# Fitting a nanobody to the tyrosines and carboxylates of ElaA

A surface that mixes tyrosines with charged side chains makes competing demands on a binder. Aromatic rings offer nonpolar area to cover, while nearby carboxylates are costly to bury without a polar partner. This site on the ElaA protein from Halolactibacillus posed that problem for a 125-residue nanobody. All structures and outcomes here were in silico predictions, with binding judged from a modelled interface rather than measured.

Target sequence: MSWHVKTFQDLSPHKWYEIAKLRSDVFIVEQTSAYHEFDDLDQQSLHLYYEDEGKVVSYCRIIPEGYVYSEATISRVIVKKSHRKTGLGKQLLKRAVEVASEADTKSIQIQAEQYLTEFYQGFGFEVISEPYLDCDIYHVDMIRRRKDVSSQTI

Starting nanobody: QVQLVESGGGLVQTGGSLRLSCAASGRLSRNFIMGWFRQAPGKEREFVSSIRGPGDYTFYANSVKGRFTISRDNAKNTVYLQMNSLKAEDTAVYYCAAMRPRPRGITSAENYQYWGQGTQVTVSS

In silico complex, binder last:
Amino acid sequence: MSWHVKTFQDLSPHKWYEIAKLRSDVFIVEQTSAYHEFDDLDQQSLHLYYEDEGKVVSYCRIIPEGYVYSEATISRVIVKKSHRKTGLGKQLLKRAVEVASEADTKSIQIQAEQYLTEFYQGFGFEVISEPYLDCDIYHVDMIRRRKDVSSQTI
Amino acid sequence: QVQLVESGGGLVQTGGSLRLSCAASGRLSRNFIMGWFRQAPGKEREFVSSIRGPGDYTFYANSVKGRFTISRDNAKNTVYLQMNSLKAEDTAVYYCAAMRPRPRGITSAENYQYWGQGTQVTVSS
């Protein structure tokens, strides 16, 4: 069992296919949501995942500053159904925040489903928008601010 | 409520240039993804160009790469499409579109929430 962080270029074709299949199974099939899952952001992203017996069971995508928001963002957060309620989701977000914030030197902004607000607040995210509909689900924007934003010396 | 108004369309000869503008009003965040789509008679609407993120990352359909340039002026809430070396196949109604800043694909028209009424571009051969 191991955690991996890969650029798009460092993913093997087989590993990328496994990730793409997992994302489609969760976000299109399981959620019965019709939208274009692949959005041309994967090529610029870090791919964070956890393997169990050589299989990806937890995954997210970390997009650098400036592509979506001024801040880095975390998206496509998945825990396989077989591994849910094992604390793996919290471990995934803890690692994703560590990678995306670069030791708290960078802020992170996310688009969060409104019902998950308390989950993300546990990682230091705060709500910064009114609720809005996206694919018929209410979302809020949330930010986790870098440390020492207002107290940094010259 | 976001409203998008295109302008700058018209008749131009092959090889000529035209600059389209899209003025946005309402609650448009400066971080909205802005795009241009076009639709020729009898054809489906197709992606032309998009600009996303505070880094102003641009993307172009292969058919317009090297000829068209998208840019924006966030102070004026306006997006521009500079079209050079125009060809007869560029004749279409050009639509400005906007999408909330979120991690979605920029080439799929269904991802764009707000649309202008369109401006006609006619390239005479």

Residues are numbered sequentially along each chain, without an antibody numbering scheme. Substitutions always refer to the binder, and each variant was built on, and compared with, the running best.

## The CDR2 and CDR3 footprint

At the start, CDR2 lay against the target's loop from G66 to S70, while CDR3 reached the target's Y35, Y132 and D134.

Y57R+R100I+R104A+I106L underperformed the starting design in silico by a wide margin. Binder Y57 had rested on target G66 and Y67, R100 on target Y132, and R104 on target Y35, close to the like charge of target R76. Binder I106 had no consistent partner. The model could not place the variant reliably, and no single substitution could be blamed.

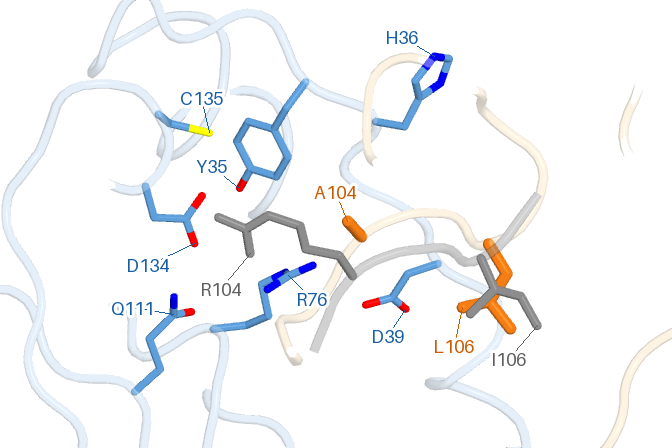
R104A and I106L are overlaid on the earlier pose near target Y35, R76 and D134, with old side chains gray, new ones orange and target residues blue. Here and below, any dashes link polar atoms that lie close in one sampled model; a bond that most other predictions lack is treated as absent in the text.

Y57M alone also had a negative predicted effect. The tyrosine's contacts with target G66 and Y67 gave way to an uncertain binding mode, suggesting that a flexible methionine was a poor stand-in for a flat ring. The starting design remained the running best.

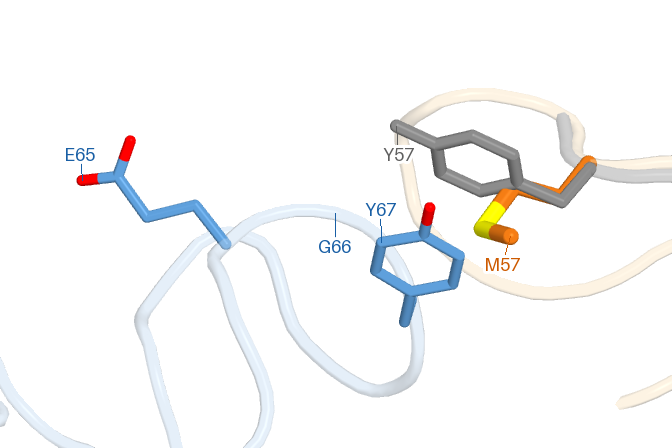
Y57M is overlaid on the earlier pose beside target E65, G66 and Y67.

R102G+P103A+G105D+N111T was more likely to bind, by the model, and became the running best. The nanobody shifted on the target. Binder R102 had formed a salt bridge with target D134, whereas the glycine hydrogen-bonded through its backbone to target Y69. Binder P103 had contacted target V68, S75 and R76, while the alanine only grazed target Q111 and D134. Binder D105 now lay against target Y35 and made a backbone hydrogen bond to D134, and binder T111 brushed target L133 and D134.

Binder Y57 left target G66, but binder R104 gained hydrogen bonds to target Q31 and D134. Smaller residues at 102 and 103 may have let the loop settle differently, though the credit belonged to the whole set.

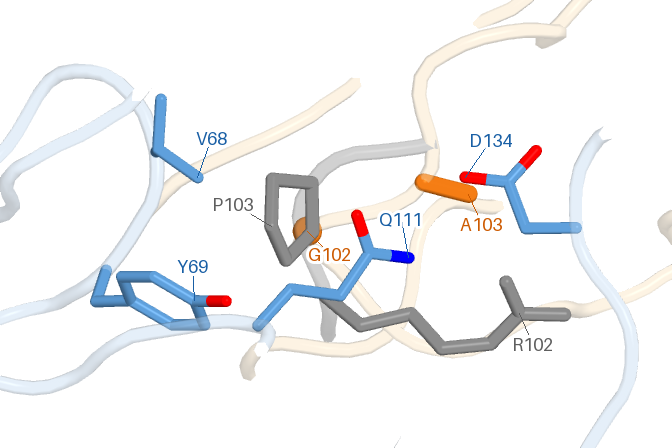
R102G and P103A are shown near target V68, Y69, Q111 and D134, with the old binder overlaid on the new pose.

R100N made no appreciable difference to predicted binding and was not kept. Both side chains lay against target Y132, and asparagine replaced the arginine's salt bridge to target D141 with a hydrogen bond. A neutral donor apparently served this carboxylate about as well as a positive charge.

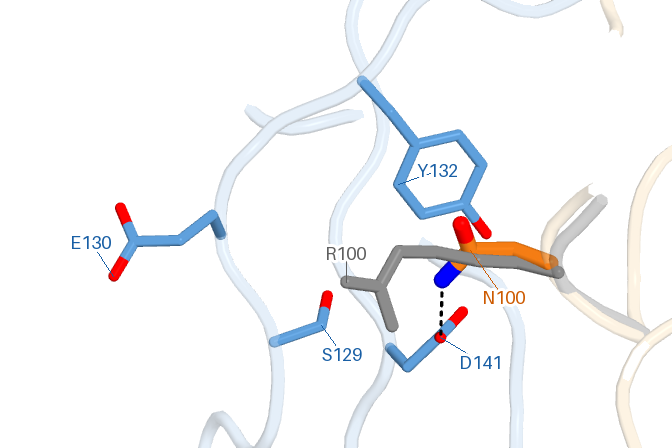
R100N is shown beside target S129, Y132 and D141.

## Around the target's G66–S70 loop

P54I outperformed the running best in silico and replaced it. Proline had touched target G66 and Y69, while isoleucine covered G66 and Y67. A larger nonpolar side chain plausibly fitted this tyrosine-rich loop better, even though binder R104 now sat near the like charge of target R76.

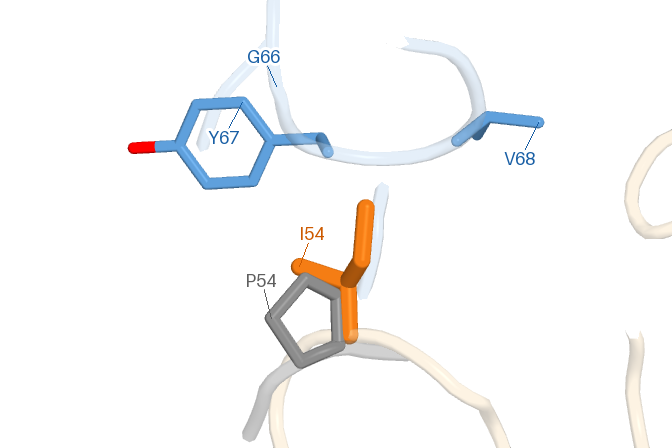
P54I is shown by target G66, Y67 and V68, with the old binder overlaid on the new pose.

G102I was expected to be a much weaker binder. Glycine had only skimmed target V68, Y69 and Q111. Isoleucine pressed against target V68, S75 and Q111 and made a backbone hydrogen bond to R76, but the nanobody moved. Despite some new contacts elsewhere, binder I54 lost target G66 and Y67, and binder P101 lost target Y69. The added bulk seemed to have pried the binder out of a better arrangement.

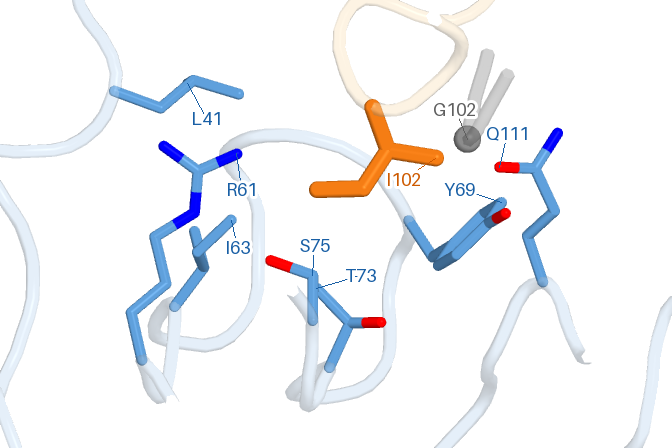
G102I is shown among target residues including Y69, S75 and Q111.

With I54W, the predicted effect was positive, and this variant became the running best. Tryptophan kept the contacts with target G66 and Y67 and extended them to Y69 and S70. Binder N31 also settled against target Y69 and hydrogen-bonded to the backbone of S70, while binder R104 lost its close approach to the charge of target R76. The progression from proline through isoleucine to tryptophan suggested that this stretch rewarded a broad nonpolar surface.

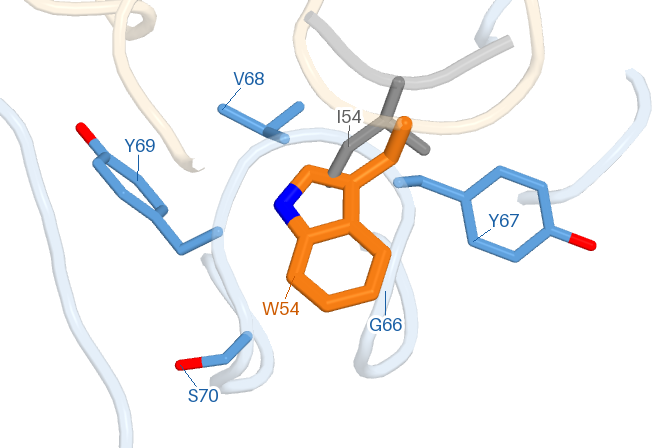
I54W is shown against the target loop from G66 to S70.

## CDR1 and the edge of the site

I33V was less likely to bind, by the model, and was dropped. Neither residue consistently touched the target, yet the hydrogen bond from binder N31 to target S70 disappeared. Isoleucine may have helped support CDR1 from within the nanobody.

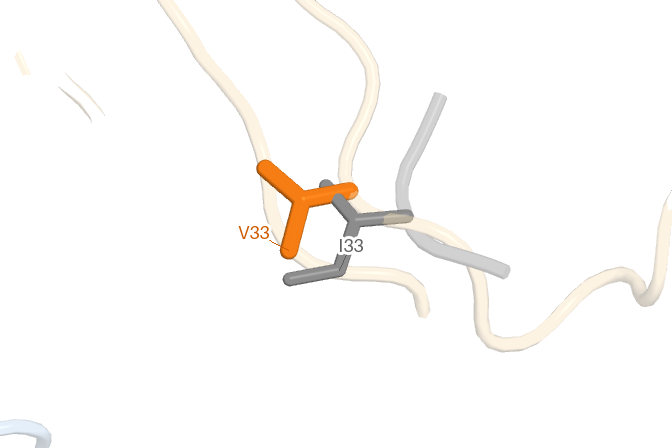
I33V is shown with no target residue close enough to draw.

For N31I, the predicted effect was strongly negative. Isoleucine still lay against target Y69, but its side chain could not reproduce asparagine's hydrogen bond to the S70 backbone. Binder W54 also lost target G66 and S70, and binder Y57 lost target L41, although binder F59 gained target H36. That hydrogen bond may have helped hold the neighboring CDR2 in register.

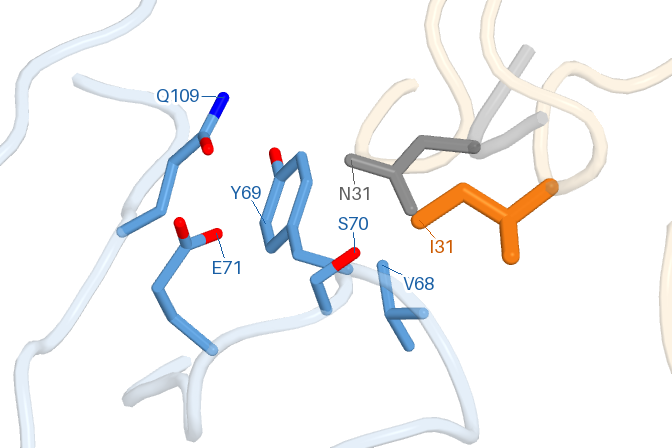
N31I is shown near target Y69, S70 and E71.

S29F underperformed in silico and was also set aside. Neither serine nor phenylalanine had a stable target contact. Binder W54 gained a hydrogen bond to the target's Y67 backbone and binder F59 met target H36, but binder N31 and W54 lost their hold on target S70, and binder Y57 left target L41. The contacts did not reveal how the substitution caused these changes.

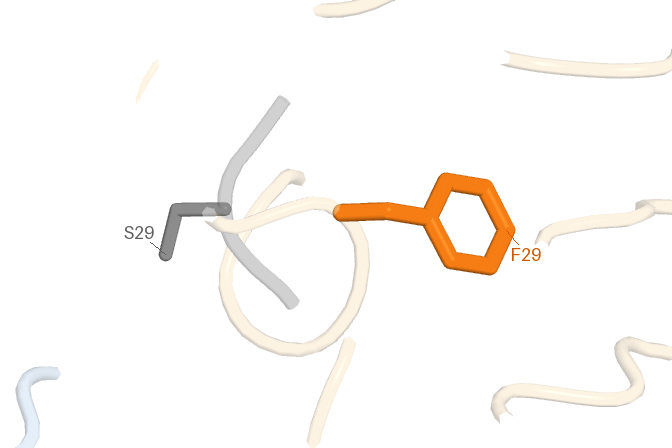
S29F is shown with the old binder overlaid on the new pose and no target residue near enough to draw.

## CDR3 and the target's Y35, D134 and D141

G102W was far less likely to bind, by the model, which found no dependable placement for it. Glycine had fitted with only light contact to target V68, Y69, Q111 and D134. Together with G102I, this suggested that the loop's current arrangement had little room here, although the starting pose had accommodated arginine.

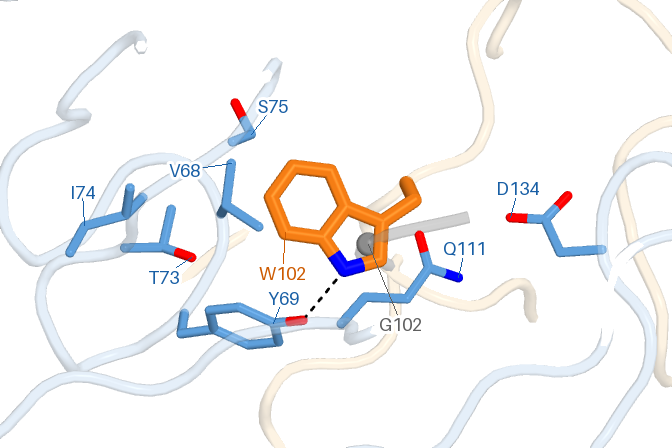
G102W is shown among target residues including V68, Y69, Q111 and D134.

Y57D+R104L+D105E+T111N fell far short of the running best in silico, and its pose was unresolved. Binder Y57 had covered target D40, L41 and Y67, so an aspartate there would have faced a like charge. Binder R104 had hydrogen-bonded to target Q31 and Y35 and formed a salt bridge with D134, which a leucine side chain could not do. Binder D105 had contacted target Y35 and D134, while binder T111 was peripheral. The individual costs could not be separated.

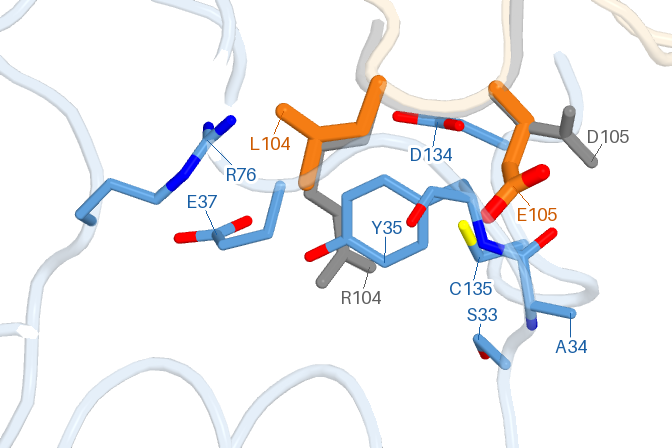
R104L and D105E are overlaid on the earlier pose near target Y35, R76 and D134.

D105W had a large negative predicted effect. Tryptophan retained aspartate's contact with target Y35 and backbone hydrogen bond to D134, and it added contacts with target A34 and C135, including a hydrogen bond to the A34 backbone. These gains left the result unexplained, a reminder that more contact need not mean better predicted binding.

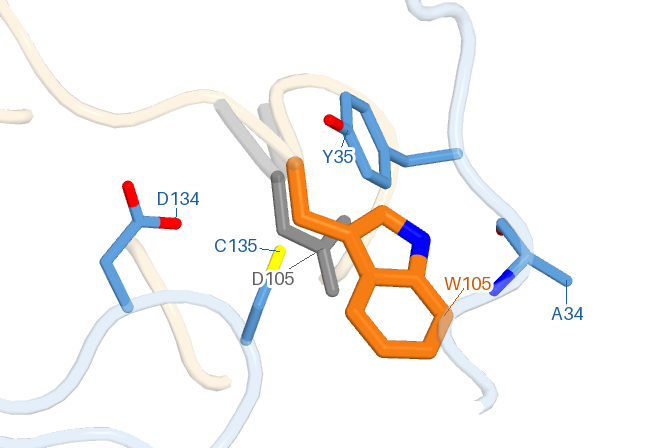
D105W is shown beside target A34, Y35, D134 and C135.

R100E was expected to bind far more weakly, and no convincing pose emerged. Arginine had lain against target S129 and Y132 while pairing with D141. Since neutral asparagine had been tolerated earlier, repulsion between glutamate and target D141 was a likelier cause than the loss of positive charge alone.

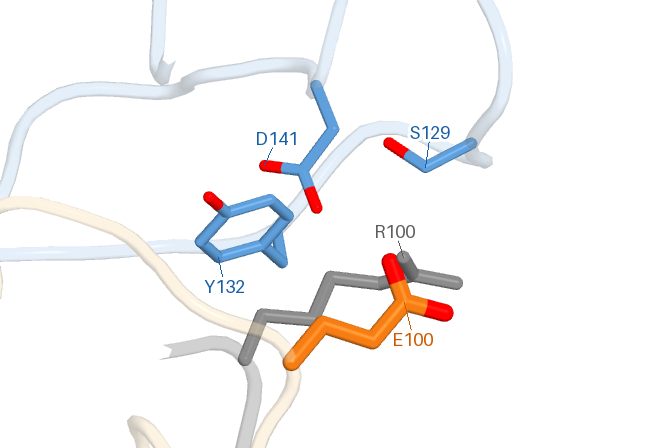
R100E is overlaid on the earlier pose beside target S129, Y132 and D141.

R104S underperformed severely in silico, leaving the binding mode undetermined. Arginine had stretched along target Y35, R76 and C135 while making polar bonds to Q31, Y35 and D134. Serine was presumably too short to span those partners. Both earlier variants that removed this arginine had also fared badly, but this one isolated the loss.

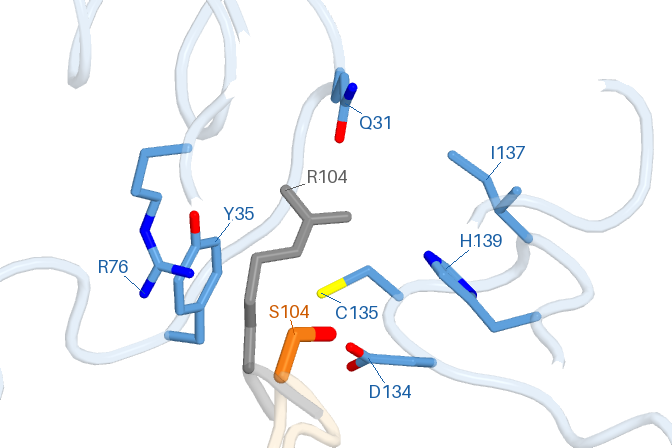
R104S is overlaid on the earlier pose near target Q31, Y35, R76 and D134.

## The interface as a whole

The best design overall was the variant that introduced W54, differing from the start by P54W+R102G+P103A+G105D+N111T. It was predicted to be a much stronger binder than the starting nanobody, and its interface was modelled with confidence.

Final nanobody: QVQLVESGGGLVQTGGSLRLSCAASGRLSRNFIMGWFRQAPGKEREFVSSIRGWGDYTFYANSVKGRFTISRDNAKNTVYLQMNSLKAEDTAVYYCAAMRPGARDITSAETYQYWGQGTQVTVSS

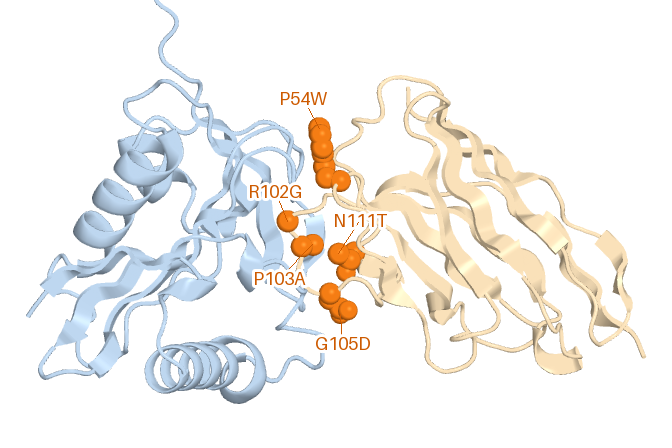
The final complex is shown with the target pale blue, the binder pale orange and the side chains that differ from the start as orange spheres.

Along the target's G66–S70 loop, the predictions favored a broad aromatic at binder position 54, with asparagine at 31 to hydrogen-bond to the S70 backbone. Tyrosine was preferred at 57, where it covered target D40, L41 and Y67. In CDR3, they favored arginine at 104 to link target Q31, Y35 and D134, and a hydrogen-bond donor at 100, either arginine or asparagine, facing target D141. Glycine at 102, alanine at 103 and aspartate at 105 suited the final pose, though they had arrived together.

The predictions argued against bulky hydrophobic residues at 102, tryptophan at 105, a negative charge at 100, a short side chain at 104 and a nonpolar one at 31. They also favored leaving binder S29 and I33 alone, even though neither made steady contact with the target.